The site on this Hpt domain-containing protein from Pseudodesulfovibrio indicus posed a mixed chemical problem. Its largely helical surface set aliphatic and aromatic side chains among small polar residues and charges of both signs, so a binder had to cover the greasy parts without stranding a polar group.

Target sequence: MPRIPVTVDPELEPIMARYLDLRRQELIALKAALDKEDYDSVIEFGHTLKGNGSSYGFPRLSELGRELEGAGAARDRDAAIELAGEVGYFLDNVDITFG

Starting nanobody: QVQLVESGGGLVQAGDSLRVSCAGSGFPFSKFVMGWFRQAPGKEREFVASIGPDGSSIYADSVRGRFTISRDNAESMMYLQMNSLKPEDTAVYYCAAWGRRGRGTSTSSRKFYWGQGTQVTVSS

Structure prediction before any mutation:
Amino acid sequence: MPRIPVTVDPELEPIMARYLDLRRQELIALKAALDKEDYDSVIEFGHTLKGNGSSYGFPRLSELGRELEGAGAARDRDAAIELAGEVGYFLDNVDITFG
Amino acid sequence: QVQLVESGGGLVQAGDSLRVSCAGSGFPFSKFVMGWFRQAPGKEREFVASIGPDGSSIYADSVRGRFTISRDNAESMMYLQMNSLKPEDTAVYYCAAWGRRGRGTSTSSRKFYWGQGTQVTVSS
């Protein structure tokens, strides 16, 4: 499995496990929202991920959040499912170096 | 040029509430994550809470359910409401702010700023 290397500010090390765990919990909720076709929740998830990803060291998460917000606004279920999968892949494969 | 100024610290009794504040200037406040860290005597500085530009928050397990972080982007202020205080919460509380300035996503665009701290003392 390829690793996704990311360098994060060392000052953020104390919060990083908690940050990532919360994103995983939110991803579970996103998948449940997609099953119910609850696109308001998809938009909210996307907006939140867009807003916090880059600042915590993960610009890829912000990009995915922006795309998810757009897919939610378009009620595009297939695109949102693919993007949720990309978020899961990132969270499962990110390899953080503090430096 | 960047300033983070904490206020509102003091001496309280166990079980009391206290609100500490942080005023931020000299950086794009509304684009940054704001946070609180604390350092008790003889211990390493530890994370307390953070709040993103989007308003989403993260709490350390030791304070979840008792502390609430909030921000007012129009006034460039961040707050920490501390309820049900315990002697173990005694520490210097530091405001912190982090995010990116400039172009790109390189490590050179990362900024992390610290305040000078405010003392919170909780007596039993």
């Amino acid at each position: 499995m390829p690793r996704i290397p990311v360098t994060v500010d060392p000052e953020l090390e104390p919060i990083m496990a908690r940050y990532l765990d919360l994103r995983r919990q939110e991803l579970i909720a996103l998948k449940a929202a997609l099953d119910k076709e609850d696109y308001d929740s998809v938009i909210e998830f996307g907006h939140t991920l867009k807003g916090n990803g880059s600042s915590y060291g993960f610009p890829r998460l912000s990009e995915l959040g922006r795309e998810l917000e757009g897919a939610g606004a378009a009620r595009d279920r297939d695109a949102a499912i693919e993007l949720a999968g990309e978020v899961g892949y990132f969270l499962d494969n990110v390899d953080i170096t503090f430096g | 040029q960047v300033q983070l100024v904490e206020s509102g610290g003091g001496l309280v009794q166990a079980g009391d509430s206290l609100r500490v504040s942080c005023a931020g200037s000299g950086f794009p406040f509304s684009k940054f994550v704001m946070g609180w860290f604390r350092q008790a005597p003889g211990k390493e500085r530890e994370f307390v809470a953070s709040i993103g530009p989007d308003g989403s928050s993260i709490y350390a397990d030791s304070v979840r359910g008792r502390f609430t972080i909030s921000r007012d982007n129009a006034e460039s202020m961040m707050y920490l409401q501390m309820n049900s205080l315990k002697p173990e919460d005694t520490a210097v509380y530091y405001c912190a702010a982090w995010g990116r300035r400039g172009r790109g996503t390189s490590t050179s665009s990362r900024k992390f700023y610290w305040g000078q701290g405010t003392q919170v003392t909780v007596s039993s």

Residues are numbered sequentially along each chain, not by an antibody scheme. All structures were computer models, and every effect on binding was predicted from them rather than measured.

Initially, the nanobody's Ile58 and Trp98 lay against a hydrophobic patch around the target's Ile15 and Tyr56, while CDR3 also reached Asp9 and Glu11. Each trial mutated the best design so far, called the parent.

## Trial 1: S56L and Y59V

In CDR2, Ser56 grazed the target's Thr48 and Asn52, and Tyr59 hydrogen-bonded through its backbone to the target's Arg18. Predicted binding after S56L and Y59V deteriorated sharply. No reliable pose emerged, leaving no new contacts to inspect. Leucine may have suited those polar neighbours poorly, though losing the tyrosine ring could also have mattered.

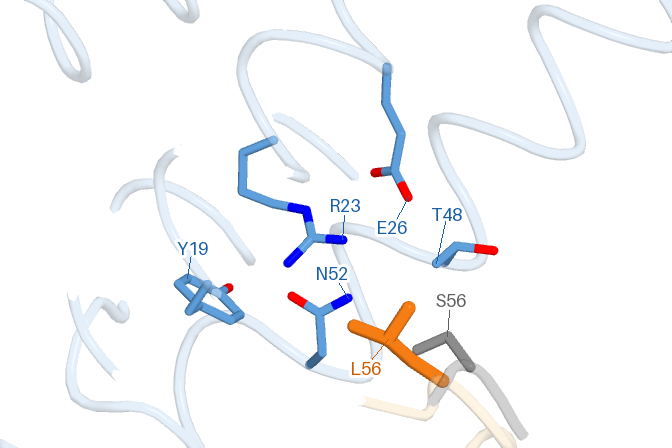
S56L near the target's Thr48 and Asn52, with the old side chain gray, the new one orange and target residues blue. Only one of the repeated predictions is pictured each time, with dashes for its possible hydrogen bonds; a bond that most other predictions lack is treated as absent in the text.

## Trial 2: V33L and T105I

Val33 in CDR1 rested on the target's Ser55 and Tyr56, and Thr105 in CDR3 on its Pro59. Together, V33L and T105I were a predicted setback. Leu33 touched only Tyr56, and Ile105 found no lasting partner. Despite some new contacts elsewhere, the binder's Trp98 lost the target's Ile15 and its hydrogen bond to the Ser55 backbone, suggesting that the extra bulk disturbed neighbouring packing.

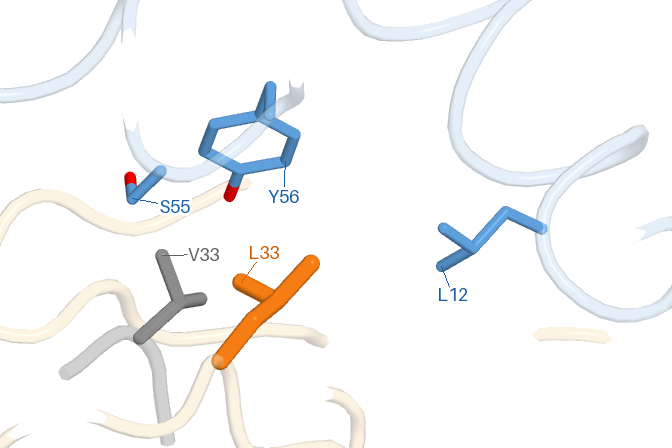
V33L with the target's Leu12, Ser55 and Tyr56.

## Trial 3: V33M and I51V

Val33 again started against the target's Ser55 and Tyr56, while Ile51 in CDR2 only brushed Tyr56. In the model, V33M and I51V appeared to leave the binder much worse at binding, with no dependable placement. Methionine may have been too long for the space, or shortening Ile51 may have loosened the support beneath CDR2.

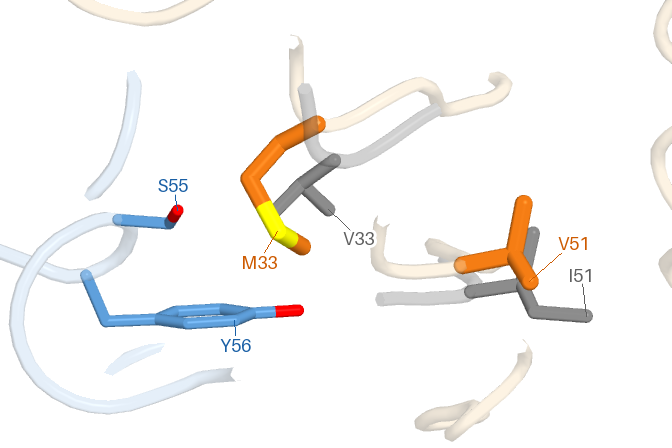
V33M and I51V with the target's Ser55 and Tyr56.

## Trial 4: S56P and R100K

Ser56 lightly touched the target's Thr48 and Asn52, and Arg100 in CDR3 just reached its Ser54. The variant with S56P and R100K was predicted to be a far worse binder than the parent. Its position on the target was uncertain. Lysine preserved the charge, whereas proline removed a backbone NH and restricted the loop, making it the likelier, though unproven, cause.

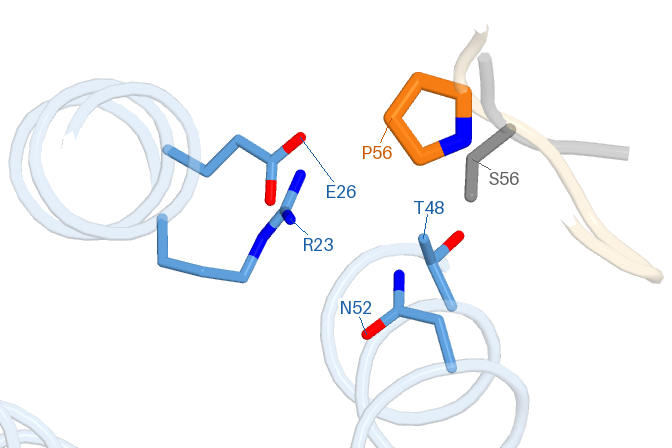
S56P near the target's Arg23, Glu26, Thr48 and Asn52.

## Trial 5: S56D and T105G

Ser56 offered only its glancing contact with the target's Thr48 and Asn52, while Thr105 leaned on the target's Pro59. Predicted binding after S56D and T105G improved, and this design became the parent.

Asp56 packed against Thr48 and hydrogen-bonded to Asn52, a natural pairing of carboxylate and amide. Gly105 made no steady contact, but CDR3 rearranged: Arg100 settled on the target's Ser54, and Arg101 formed a salt bridge with its Asp9 and a backbone hydrogen bond with Ser54. Meanwhile, the binder's Arg110 released the target's Val8, Asp9 and Gly99. Either the new polar pairing or a more flexible loop could have supplied the gain.

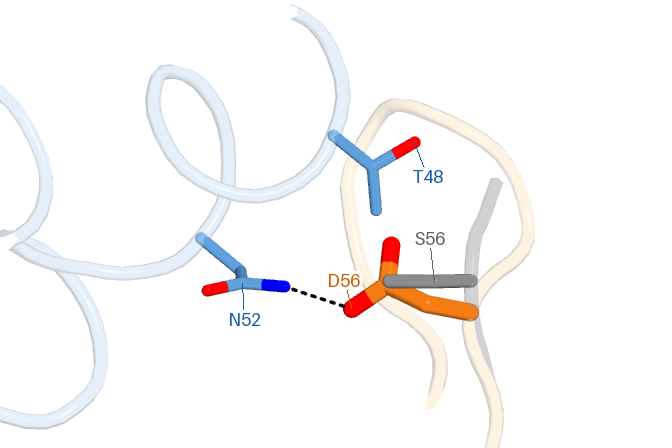
S56D with the target's Thr48 and Asn52.

## Trial 6: R100Y and S109L

Arg100 now lay against the target's Ser54, while Ser109, also in CDR3, had no regular partner. R100Y with S109L amounted to a setback in the prediction. Tyr100 kept the packing and added a hydrogen bond to the Ser54 backbone, but Leu109 contacted nothing consistently, and the binder's Arg101 lost its links to Asp9 and Ser54. The new bond apparently did not repay the changes to the loop.

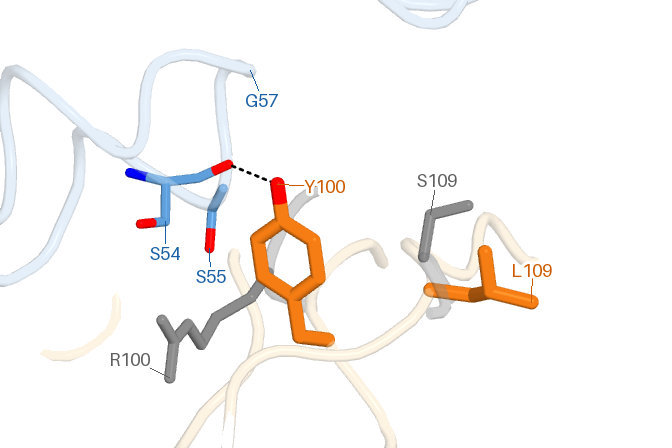
R100Y with the target's Ser54, Ser55 and Gly57.

## Trial 7: D56L and R100Y

Asp56 engaged the target's Thr48 and Asn52, and Arg100 its Ser54. As modelled, D56L and R100Y left the binder much worse at binding. The pose shifted, with Leu56 lying against the target's Tyr19 and Leu22 and Tyr100 still on Ser54. The binder's Trp98 lost its hydrogen bond, and Arg101 its links. Leucine seemed to favor hydrophobic company at the expense of the polar pairing, although the tyrosine may have shared the blame.

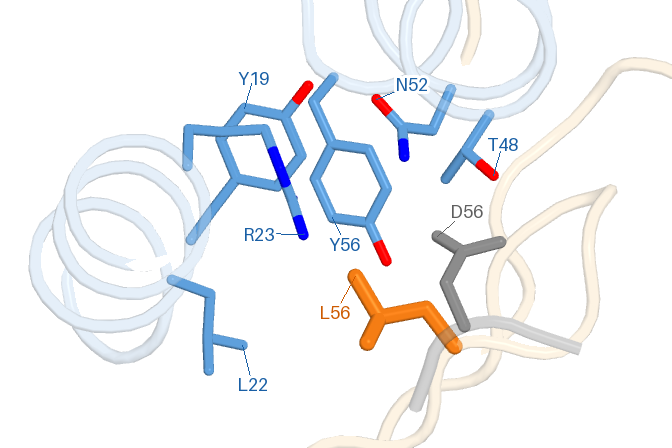
D56L among the target's Tyr19, Leu22, Thr48 and Asn52.

## Trial 8: S50G and R103K

Ser50 in CDR2 hydrogen-bonded to the target's Tyr56, while Arg103 in CDR3 skimmed its Pro59. The S50G and R103K variant was expected to bind far worse than the parent, and could not be placed convincingly. Glycine removed the serine hydroxyl, perhaps leaving Tyr56 without a polar partner. That seemed more consequential than a conservative swap at the rim.

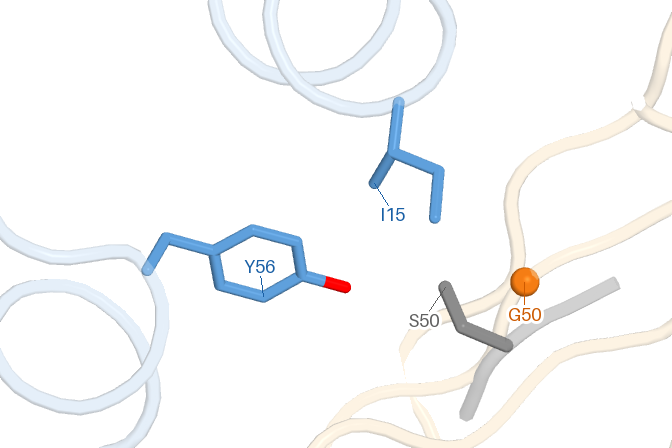
S50G with the target's Ile15 and Tyr56.

## Trial 9: G99S and G102W

In CDR3, Gly99 sat marginally against the target's Ser55, and Gly102 against its Pro59. Computed binding after G99S and G102W deteriorated greatly. Neither new side chain found a stable contact, and the binder's Arg101, lying between them, let go of the target's Asp9 and Ser54. One or both glycines may have allowed a backbone shape that other residues adopt poorly.

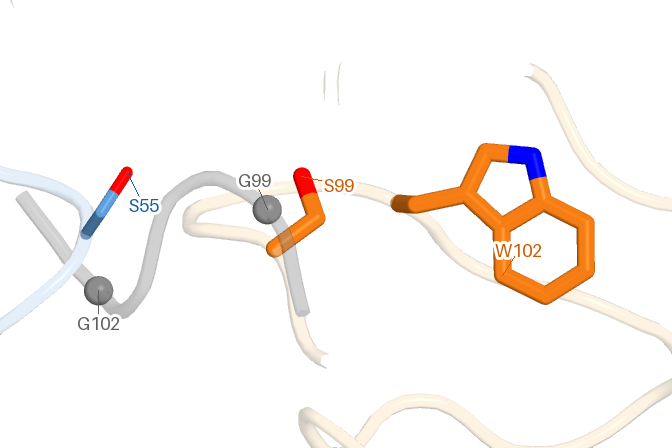
G99S and G102W with the target's Ser55.

## Trial 10: W98I and F112Q

Trp98 covered the target's Leu12, Ile15, Ser55 and Tyr56 and hydrogen-bonded to the Ser55 backbone. Phe112, also in CDR3, lay across the target's Asp9, Glu11 and Leu12. W98I with F112Q was a major predicted setback, yielding no credible complex. Removing both rings probably uncovered too much hydrophobic surface, since neither replacement offered a broad, flat face.

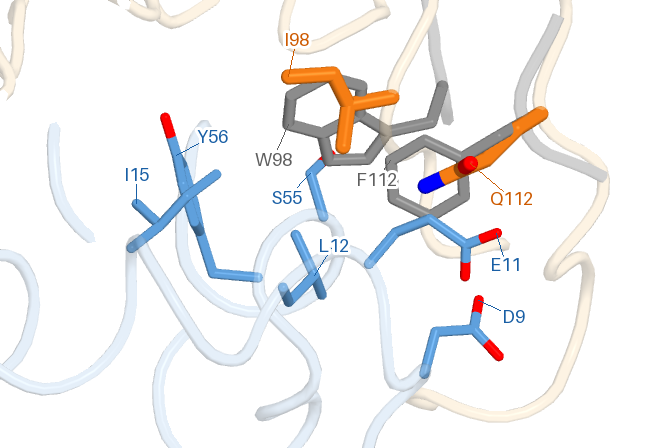
W98I and F112Q laid onto the parent's pose, with the target's Leu12, Ile15, Ser55 and Tyr56.

## Trial 11: R100L and R103V

Arg100 rested on the target's Ser54, and Arg103 had only a fleeting contact with its Pro59. In the model, R100L and R103V appeared to make the binder worse. Leu100 touched the target's Ser54 and Ser55, Val103 had no steady partner, and the binder's Arg101 lost its links to Asp9 and Ser54. The contacts did not establish which mutation was costly.

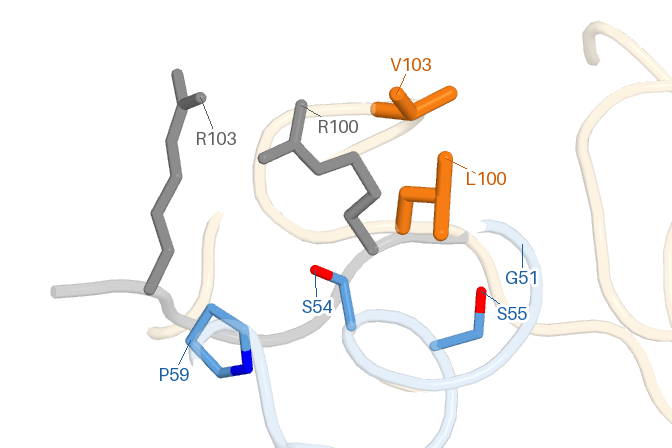
R100L and R103V with the target's Ser54, Ser55 and Pro59.

## Trial 12: D54G and D56N

In the parent's CDR2, Asp54 hydrogen-bonded to the target's His47, while Asp56 held its Thr48 and Asn52. The D54G and D56N variant was predicted to be a far worse binder, and no trustworthy pose was found. Glycine had no side chain to offer His47, and asparagine was a weaker hydrogen-bond acceptor than aspartate, so both polar attachments may have suffered.

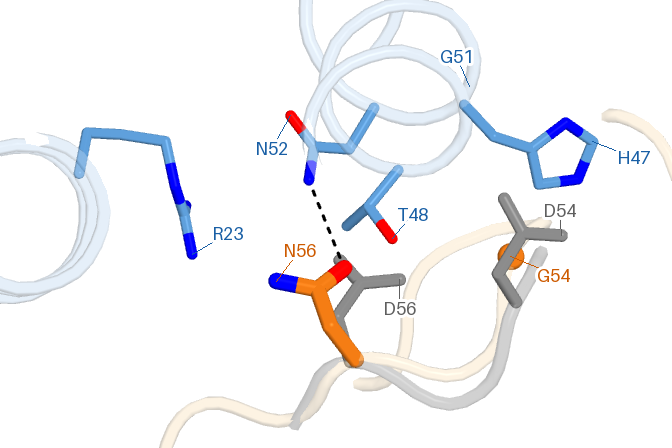
D54G and D56N with the target's His47, Thr48 and Asn52.

## Trial 13: I58V and F112K

Ile58 in CDR2 nestled among the target's Ile15, Arg18, Tyr19, Leu22 and Tyr56, and Phe112 covered its Asp9, Glu11 and Leu12. Modelled binding after I58V and F112K deteriorated steeply, with the complex left ill-defined. Valine may have underfilled the hollow. Lysine might have seemed suited to the nearby acids, but it could not reproduce a ring's packing against Leu12.

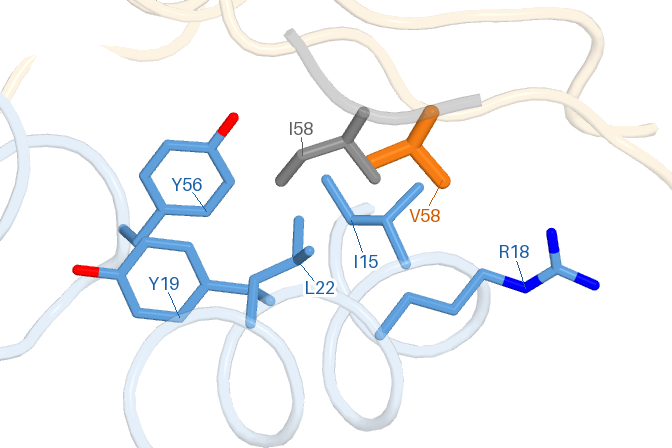
I58V among the target's Ile15, Arg18, Tyr19, Leu22 and Tyr56.

## Trial 14: D54Q and R100L

Asp54 hydrogen-bonded to the target's His47, and Arg100 packed against its Ser54. D54Q with R100L was a large predicted improvement and became the parent.

Gln54 kept the hydrogen bond and also packed against His47 and Thr48, while Leu100 stayed on Ser54. The binder's Arg110 regained the target's Asp9 and Gly99 backbone. Trp98's hydrogen bond and Arg101's links disappeared, so those were evidently dispensable here. Because R100L had also appeared in a poorer variant, glutamine's longer, neutral side chain was an attractive explanation, but neither mutation was tested alone.

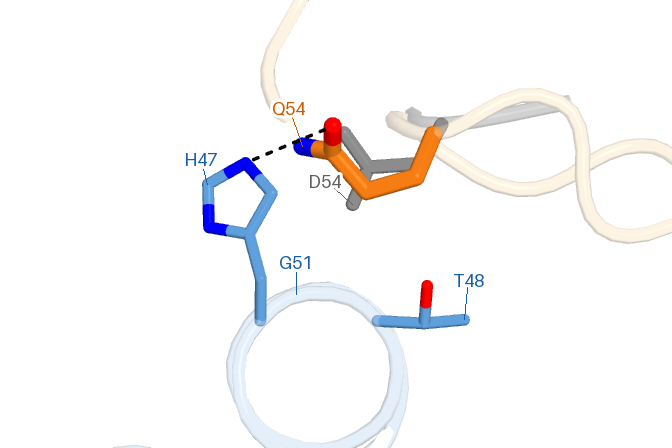
D54Q with the target's His47, Thr48 and Gly51.

## Trial 15: V33L and S106G

Val33 now touched only the target's Tyr56, and Ser106 in CDR3 had no consistent contact. In the model, V33L and S106G left the binder much worse at binding. Leu33 added the target's Ser55, Gly106 remained unengaged, and framework Arg45 gained a salt bridge to the target's Glu11. However, Gln54 lost the target's Thr48 and Leu100 its Ser54. As before, a larger residue at position 33 may have displaced neighbouring contacts.

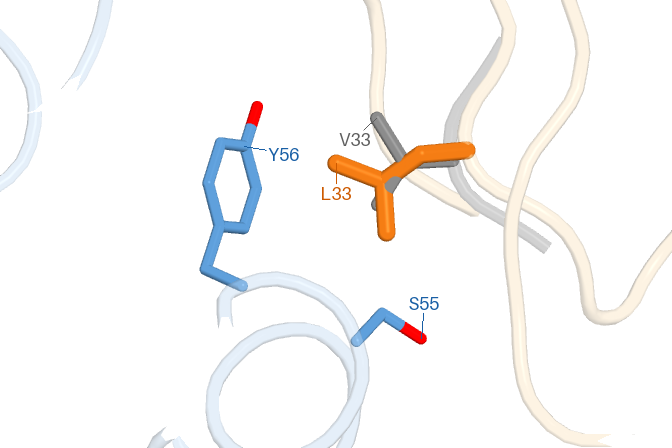
V33L with the target's Ser55 and Tyr56.

## Trial 16: Y59T and F112G

Tyr59 scarcely reached the target's Arg18, while Phe112 lay on its Glu11 and Leu12. The Y59T and F112G variant was predicted to bind far worse than the parent, without a well-defined pose. Stripping away the phenyl ring probably exposed Leu12, though both mutated positions had also figured in earlier losses.

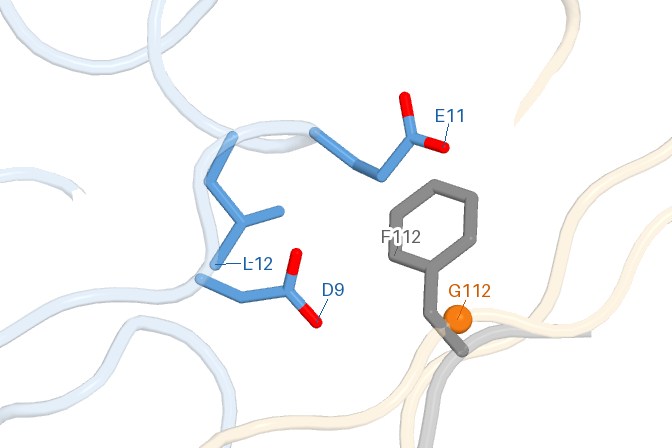
F112G laid onto the parent's pose, with the target's Asp9, Glu11 and Leu12.

## The resulting design and its interface

The best design came from trial 14 and carried D54Q, S56D, R100L and T105G. It had a confidently modelled interface and was predicted to bind far better than the starting nanobody.

Final sequence: QVQLVESGGGLVQAGDSLRVSCAGSGFPFSKFVMGWFRQAPGKEREFVASIGPQGDSIYADSVRGRFTISRDNAESMMYLQMNSLKPEDTAVYYCAAWGLRGRGGSTSSRKFYWGQGTQVTVSS

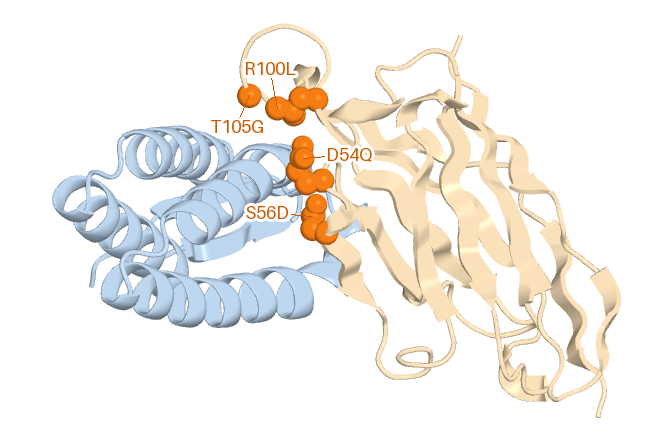
The whole final complex, with the target pale blue, the binder pale orange and side chains differing from the start as orange spheres.

The predictions favored a closely fitted hydrophobic centre: the binder's Ile58, Trp98 and Phe112, helped by framework Phe47, covering the target's Leu12, Ile15, Tyr19, Leu22 and Tyr56. Against Tyr56, they favored a compact valine at binder position 33 and a serine hydroxyl at 50.

At the polar edge, they favored the binder's Gln54 against the target's His47 and Thr48, and Asp56 hydrogen-bonded to its Asn52. On the other flank, Arg110 bonded to the backbone of the target's Thr7 and Gly99, and Trp114 to its Glu11. Leu100 and Gly105 were compatible with this arrangement, though their own contributions remained unresolved.

With every mutation tested in a pair, the cautions are inferences. The predictions argued against enlarging the binder's Val33, putting leucine or proline at 56, replacing its glycines at 99 and 102 together, or trimming the hydrophobic anchors. They favored extending polar contacts around an intact centre.